A binder for this site on the NUDIX domain-containing protein from Sulfobacillus faces a mixed chemical problem. Aromatic side chains, which favor burial against nonpolar partners, lie near acidic groups that are costly to strip of water unless they receive hydrogen bonds or a countercharge.

The target sequence is: MKPPVAKGTIQCPDLSGRLGTYDAKEVRFRPAAYGLLVRNGQLLMARSRFTGLWDFPGGGVEPFELLPEGMAREFQEETGLNVAVGSLLHVADGFIAMFGHPFHSLRFYYRCQLTDTSSDQLVHDPGEVTELRWWPLDEAPVYAMHSSDRDALNHLQATLS

The starting design, a helical minibinder of 63 residues, is: MSRKQRKLTALADALTDASKIASELIIDAYVAGDYDAHEEVKGIKRGARDAKHDVQKELKRLA

Co-folded model of the target and the binder:
């Protein structure tokens, strides 16, 4: 086991997956929360404009929000749907640079359910999402997902069996 | 595609570009600790999303 060393720089992939070198002192924690929503055996996913991979709707949680609050708000902003937050399925972390800013991303994955609302019209965030799609659970695009998202899906499927 | 459809498509594209710029400004404001700007730009981004949705509904109606 090698001793800890003082970090001068850190390697972070950007939103496109391109590695960059950043000053380690610039790294900030960023909590983000994502919702796994199943309706009629189908899972709602969002296709990332940056990677072309399929993600769960969600995003950054504000310092003044609890994790479920931020998840529901980000879910609505990204999909137009209002959700109630259920159980925590999975936690992961990683480094990512967003628009030149390095983050230590803390990712929280929640099961969620639609609230009793009159609207179910999907409205995606065009700057970050190219498509929202309901996937049959057995046809989820596992080879076009980040590993942390697949892990969360596996945990979800374990709760449904 | 009609002239109207081309203009609406261009408008939808501009709203996507606005949302992309807003995403960057949101992160800049977050890092700077500028909460008021952060919330203001998030509102702008949400407006662009909703506006693009309306434009796309009109394009679908015209198709």
């Amino acid at each position: 086991m090698k001793p800890p060393v003082a970090k001068g720089t850190i390697q972070c992939p950007d939103l496109s997956g391109r590695l960059g070198t950043y000053d380690a002192k610039e790294v900030r924690f960023r909590p983000a929360a994502y919702g796994l929503l199943v309706r009629n055996g189908q899972l709602l996913m969002a296709r990332s404009r940056f990677t072309g991979l399929w993600d769960f709707p969600g995003g950054g949680v504000e310092p003044f929000e609890l994790l479920p609050e931020g998840m529901a708000r980000e879910f609505q902003e990204e999909t137009g749907l209002n959700v109630a937050v259920g159980s925590l399925l999975h936690v992961a972390d990683g480094f990512i640079a967003m628009f030149g800013h390095p983050f230590h991303s803390l990712r929280f994955y929640y099961r969620c359910q639609l609230t009793d609302t009159s609207s179910d019209q999907l409205v995606h965030d065009p700057g970050e999402v190219t498509e929202l799609r309901w996937w049959p659970l057995d046809e989820a695009p596992v080879y076009a997902m980040h590993s942390s998202d697949r892990d969360a899906l596996n945990h979800l499927q374990a709760t449904l069996s | 595609m009609s002239r109207k459809q081309r203009k609406l498509t261009a408008l939808a594209d501009a709203l996507t570009d606005a949302s992309k710029i807003a995403s960057e400004l949101i992160i800049d404001a977050y890092v700077a600790g500028d909460y008021d700007a952060h919330e203001e730009v998030k509102g702008i981004k949400r407006g662009a999303r909703d506006a693009k949705h309306d434009v796309q509904k009109e394009l679908k109606r015209l198709a």

All structures and binding outcomes here come from computed models of the interface, not from measurement. In the starting model, binder helix 1 lies against target M98, F99, H101 and F103, while helix 2 presents basic side chains to target E62, E77, D125 and E128. Each candidate is built on the running best and compared with it.

## Candidate 1: K45R/Q56K

Binder K45 forms salt bridges with target D125 and E128, whereas Q56, farther along helix 2, has no steady partner. Together, the replacements are expected to reduce affinity sharply.

The candidate cannot be placed on the target with confidence, so no contacts are available to explain the loss. Arginine keeps lysine's charge while changing its shape, but its effect cannot be separated from that of the added charge at position 56.

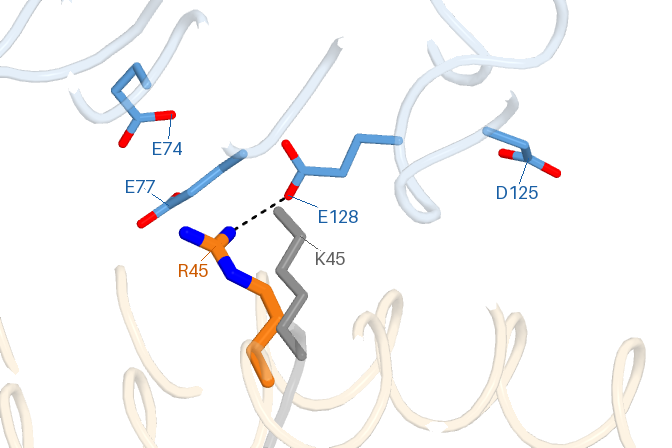
Binder K45R is shown with the old side chain in gray, the new one in orange, and target E74, E77, D125 and E128 in blue. The close-ups each come from a single predicted structure, whose polar contacts are dashed; a bond that most other predictions lack is treated as absent in the text.

## Candidate 2: S19V/K45R

The same arginine replacement now accompanies a change to binder S19, which hydrogen-bonds from helix 1 to target D125 and the backbone of G127. A large reduction in affinity is predicted.

Again no reliable complex emerges. Valine lacks the hydroxyl that suits this polar loop, a plausible cost, although neither replacement is tested alone. The starting design remains the running best.

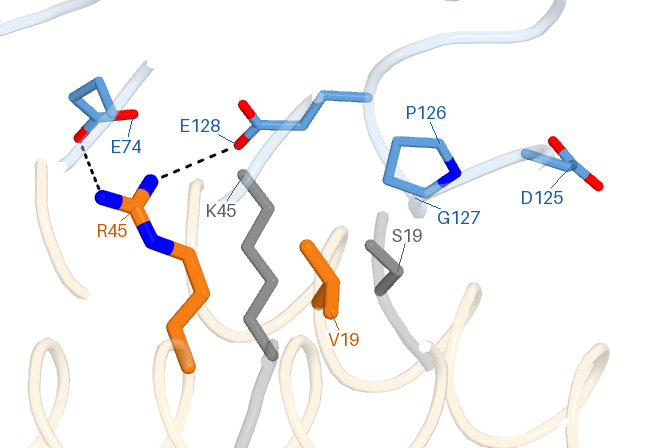
Binder S19V/K45R appears with target E74, D125, P126, G127 and E128.

## Candidate 3: Y35W/Q56E

On helix 2, binder Y35 rests against target F64, and Q56 makes no lasting contact. This pair is expected to enhance affinity, and both replacements are carried forward.

W35 covers target P63 as well as F64, while E56 remains unengaged. Elsewhere, binder Y30 gains contact with target R30, and binder K42 trades its salt bridge with target E62 for one with E77. The broader indole ring may bury more nonpolar surface, though the charge at position 56 could also contribute.

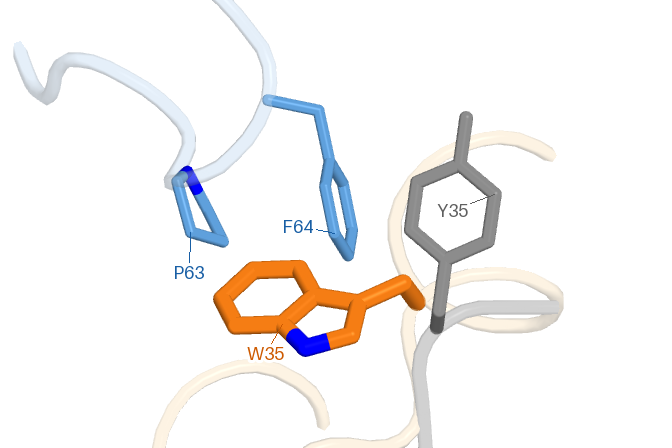
Binder Y35W is drawn beside target P63 and F64.

## Candidate 4: R46H/R49Y

Binder R46 forms a salt bridge with target E77. One helical turn away, binder R49 hydrogen-bonds to the backbone of target Q76 and E77 and lies along the loop from V123 to P126. Replacing both arginines is expected to reduce affinity greatly.

The model yields no dependable binding arrangement. Removing long, positive side chains from an acidic region is a likely cause, and the running best keeps both arginines.

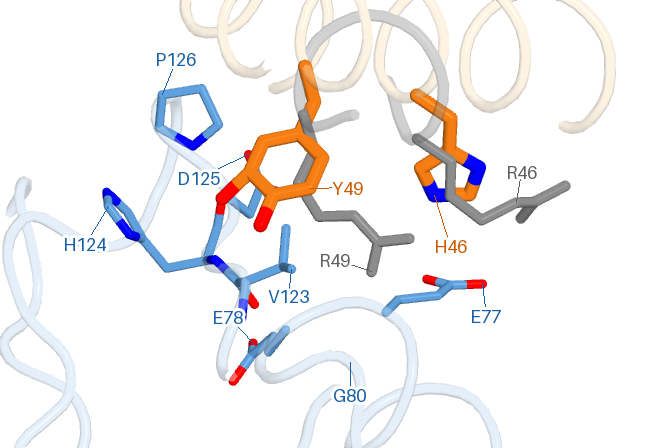
Binder R46H/R49Y is shown near target E77, E78 and V123 through P126.

## Candidate 5: E39H/K52Y

In the running best, binder E39 has no steady target contact. Binder K52, also on helix 2, touches target P126 but sits near the like charge of target R49. The replacements enhance predicted affinity, making this the running best.

H39 hydrogen-bonds to target E62, and Y52 lies against P126 without the positive charge. Binder H53 gains packing and a backbone hydrogen bond at target H124, although some contacts disappear, including the hydrogen bond from binder H38 to target E62. Both replacements remove a charge matching that of the nearby target surface, so either could account for the gain.

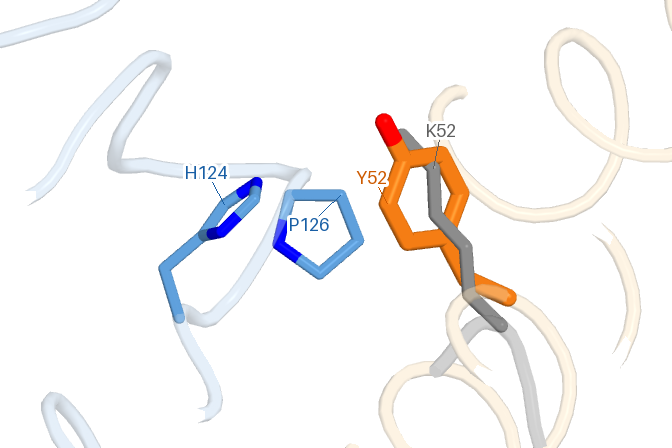
Binder K52Y appears with target H124 and P126.

## Candidate 6: K20S/K45H

Binder K20, on helix 1, touches target G127 and the similarly charged target R49, while binder K45 pairs with target D125 and E128. Reduced affinity is expected, and neither replacement is kept.

S20 only grazes G127. H45 touches and hydrogen-bonds to D125, but the salt bridges are gone. A mostly neutral histidine probably serves these carboxylates less well, and the short serine gives up packing too.

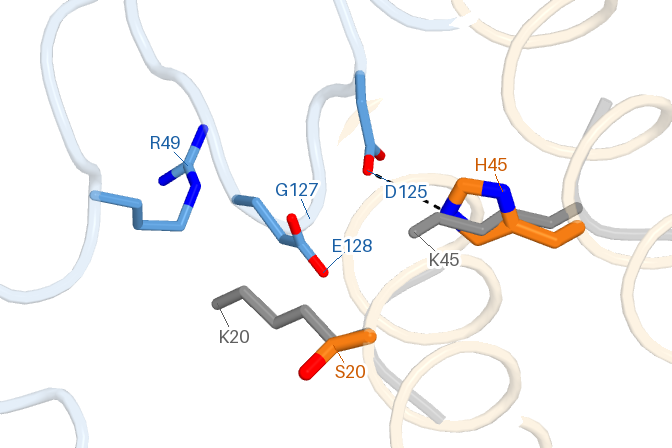
Binder K20S/K45H is drawn with target R49, D125, G127 and E128.

## Candidate 7: Y30D/K45E

Binder Y30 lies against target R30 and F103, on the strands facing helix 1, and binder K45 still bridges target D125 and E128. Introducing acids at both positions is expected to reduce affinity severely, so the running best stands.

With no trustworthy complex to inspect, the reason must be inferred. Glutamate would face negative charges where lysine finds attraction, and aspartate would remove an aromatic packing surface.

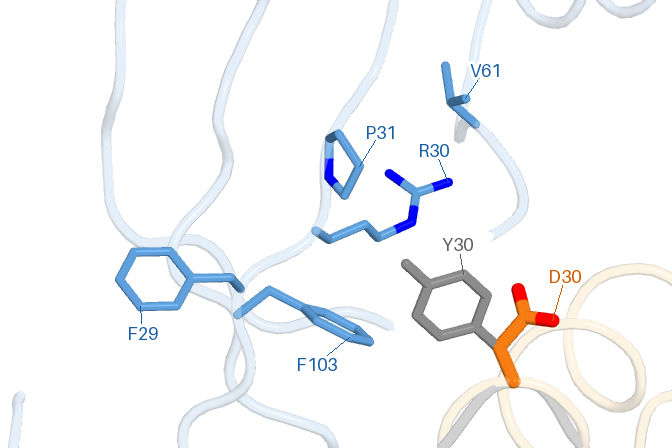
Binder Y30D, superimposed on the earlier design's pose, is shown with target F29, R30, P31, V61 and F103.

## Candidate 8: I27L/V31A

On helix 1, binder I27 nestles among target M98, F99, H101 and F103. Binder V31 touches H101 and F103, and its backbone hydrogen-bonds to target R28. Predicted affinity is essentially unchanged, and the replacements are not adopted.

L27 exchanges contact with H101 for target R30, while A31 still reaches H101 and F103 but loses the hydrogen bond. This patch appears to tolerate some reshaping of its aliphatic partners.

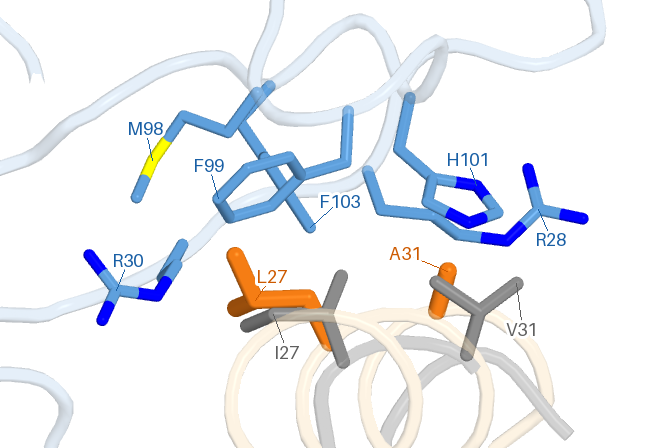
Binder I27L/V31A appears among target R28, R30, M98, F99, H101 and F103.

## Candidate 9: W35Y/Y52W

Binder W35 covers target P63 and F64, and binder Y52 rests on target P126. Swapping these ring types is expected to reduce affinity, so the running best is retained.

Y35 still meets P63 and F64, and W52 adds target H124. However, hydrogen bonds from binder S19 to target G127 and from binder H39 to target E62 are lost. The result fits a preference for tryptophan at position 35, as candidate 3 suggests, but extra bulk at position 52 could equally disturb the fit.

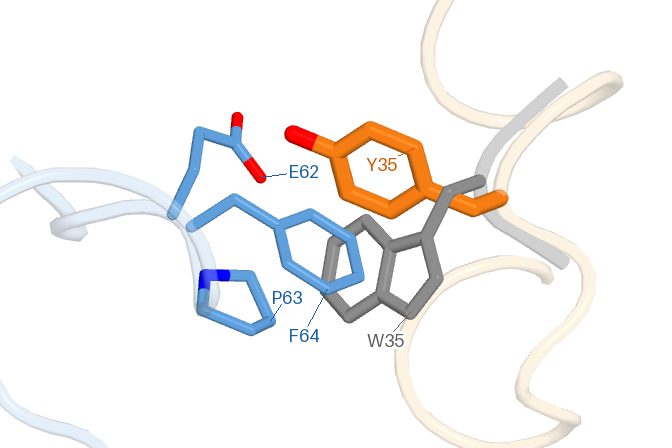
Binder W35Y is shown beside target E62, P63 and F64.

## Candidate 10: K20M/H38Y

Binder K20 contacts target R49 and G127, while binder H38, on helix 2, leans on target E62. The candidate is expected to leave affinity about where it is, and is set aside.

M20 and Y38 keep the same packing partners. Methionine preserves lysine's reach without repelling target R49, yet that relief brings no evident net benefit in this pairing.

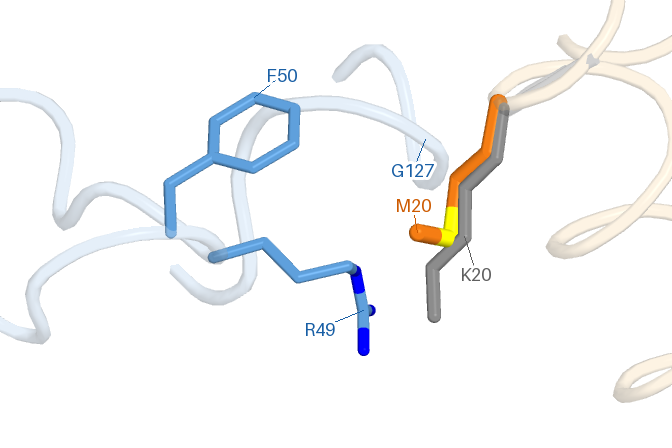
Binder K20M is drawn with target R49, F50 and G127.

## Candidate 11: H39F/K45R

Binder H39 hydrogen-bonds to target E62, and binder K45 pairs with target D125 and E128. No appreciable change in affinity is predicted, and the running best stays.

R45 preserves the salt bridges. F39 merely packs against E62, but binder H38 and K42 take up polar contacts with that glutamate, perhaps compensating. Arginine can therefore fit at position 45. The large losses in candidates 1 and 2 may reflect their accompanying replacements or the earlier sequence background.

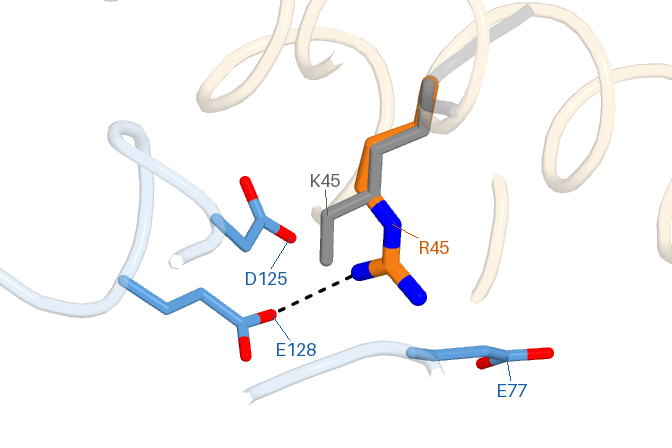
Binder K45R appears with target E77, D125 and E128.

## Candidate 12: K20E/Y52I

Here the charge of binder K20, beside target R49 and G127, is reversed, and binder Y52, on target P126, becomes a branched aliphatic residue. The combination is expected to reduce affinity and is dropped.

E20 does form a salt bridge with target R49, and I52 still touches P126. Yet binder S19, R49 and H53 lose contacts with target G127, P126 and H124, respectively. A looser fit along this loop may outweigh the new ion pair, with either replacement potentially responsible.

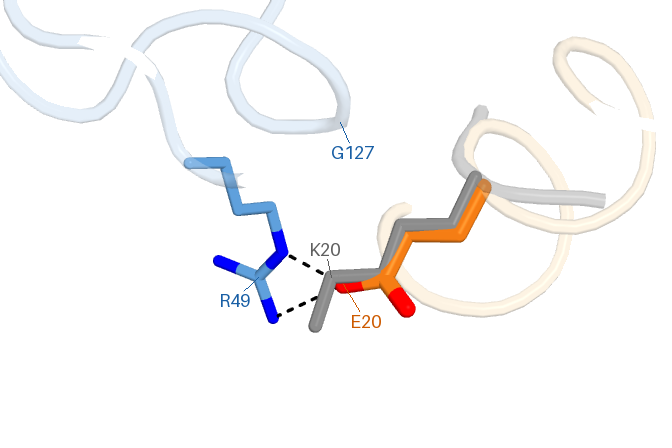
Binder K20E is shown with target R49 and G127.

## Candidate 13: D28N/R49Y

Binder D28 hydrogen-bonds from helix 1 to target H101. Binder R49 bonds to the backbone of target E77 and stretches along V123 to P126. These replacements reduce predicted affinity, and neither is retained.

Both new side chains keep those hydrogen bonds, but Y49 packs only against target H124 and D125. Arginine's reach and charge probably suit this region better, consistent with candidate 4, although neutralizing D28 may also matter.

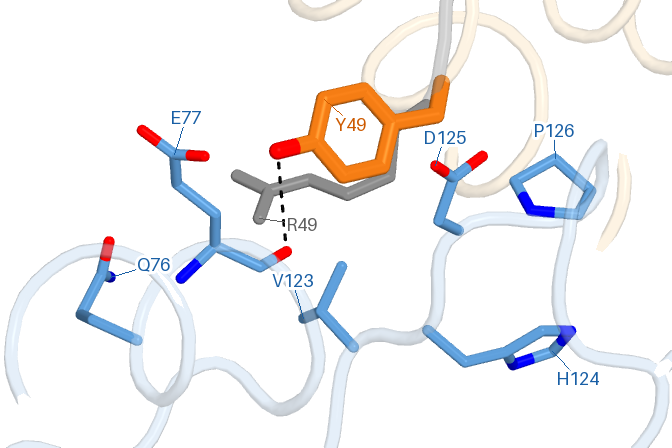
Binder R49Y is drawn beside target Q76, E77 and V123 through P126.

## Candidate 14: K20M/S23L

Binder K20 lies against target R49 and G127. A turn along helix 1, binder S23 touches target F99 and hydrogen-bonds to E128. Enhanced affinity is expected, and both replacements enter the running best.

M20 keeps its packing without the charge conflict. L23 gives up the hydrogen bond but reaches target F50 while contacting F99 and E128. Because K20M brings no net gain in candidate 10, nonpolar burial by leucine is the likelier explanation, though H38Y in that candidate prevents a clean comparison.

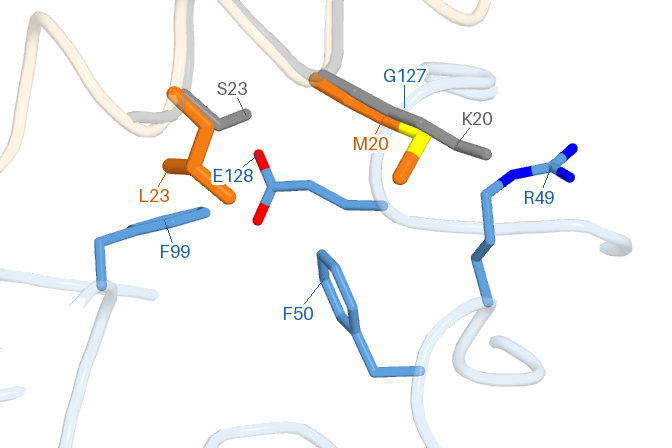
Binder K20M/S23L appears with target R49, F50, F99, G127 and E128.

## Candidate 15: K42W/H53T

On helix 2, binder K42 now forms salt bridges with target E74 and E77, despite nearby R73. Binder H53 touches target V123 and H124 and hydrogen-bonds to the latter's backbone. The replacements are expected to reduce affinity and are discarded.

W42 lies against the glutamates without balancing their charge, T53 retains only V123, and binder H39 loses its bond to target E62. A new salt bridge from binder R49 to target E77 apparently cannot offset these losses.

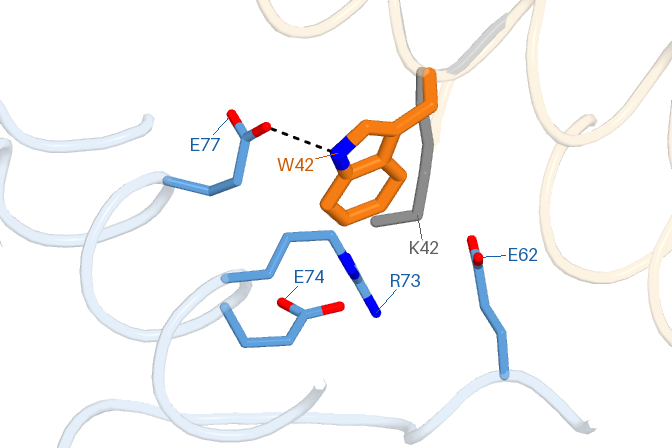
Binder K42W is shown among target E62, R73, E74 and E77.

## Candidate 16: L23F/R46I

Binder L23 contacts target F50, F99 and E128, while binder R46 forms a salt bridge with target E77. Affinity is expected to stay much the same, so the running best is unchanged.

F23 additionally reaches target M98, and I46 touches E77 without an ion pair. Added packing may balance the lost attraction, or both effects may simply be small.

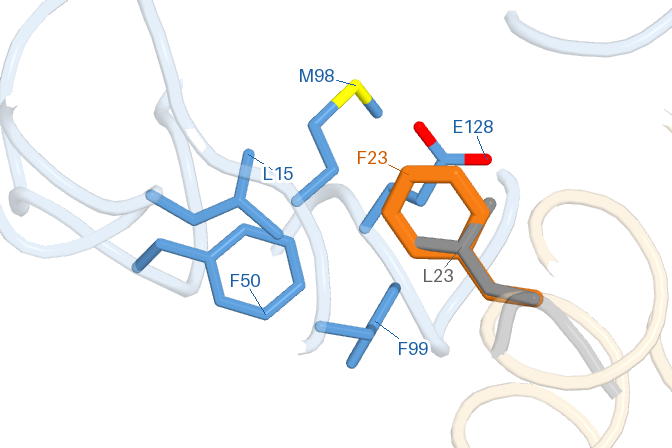
Binder L23F is drawn with target L15, F50, M98, F99 and E128.

## The resulting design

Candidate 14 is the overall best. It carries K20M/S23L/Y35W/E39H/K52Y/Q56E, has a confidently modelled interface, and is expected to enhance affinity greatly over the starting design.

Its sequence is: MSRKQRKLTALADALTDASMIALELIIDAYVAGDWDAHHEVKGIKRGARDAYHDVEKELKRLA

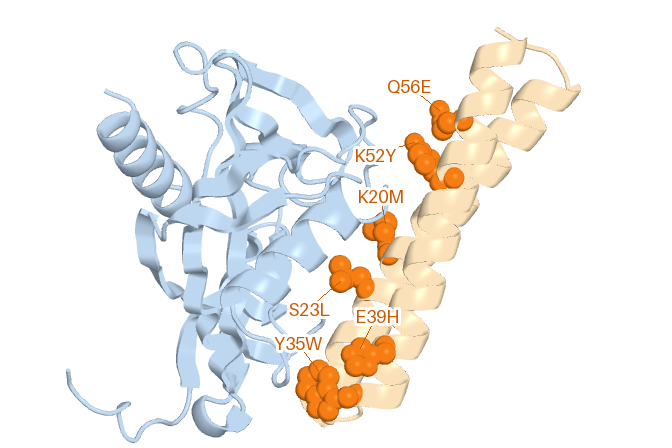
The whole final complex shows the target in pale blue and the binder in pale orange, with side chains that differ from the start as orange spheres.

The predictions favor a largely nonpolar face on binder helix 1: leucine or phenylalanine at position 23 against target F50 and F99, aliphatic residues at 27 and 31 against the strands around target F103, and Y30 alongside. A long, uncharged side chain suits binder position 20, while S19 and D28 supply hydrogen bonds.

On helix 2, they favor rings flanking a positive center. Binder W35 covers target P63 and F64, binder H39 meets target E62, and binder Y52 and H53 hold the target loop from V123 to P126. Between them, binder K42 and a lysine or arginine at 45 pair with the target's acids, and binder R49 spans that same loop. The charge at binder position 46 appears more negotiable.

Since every replacement comes paired with another, the cautions are inferences. The predictions disfavor removing the positive side chains at binder positions 42, 45 and 49, putting an acid at 30, or giving up the hydroxyl at 19. They favor added nonpolar contact where the charge pairing and the fit along the target loop survive.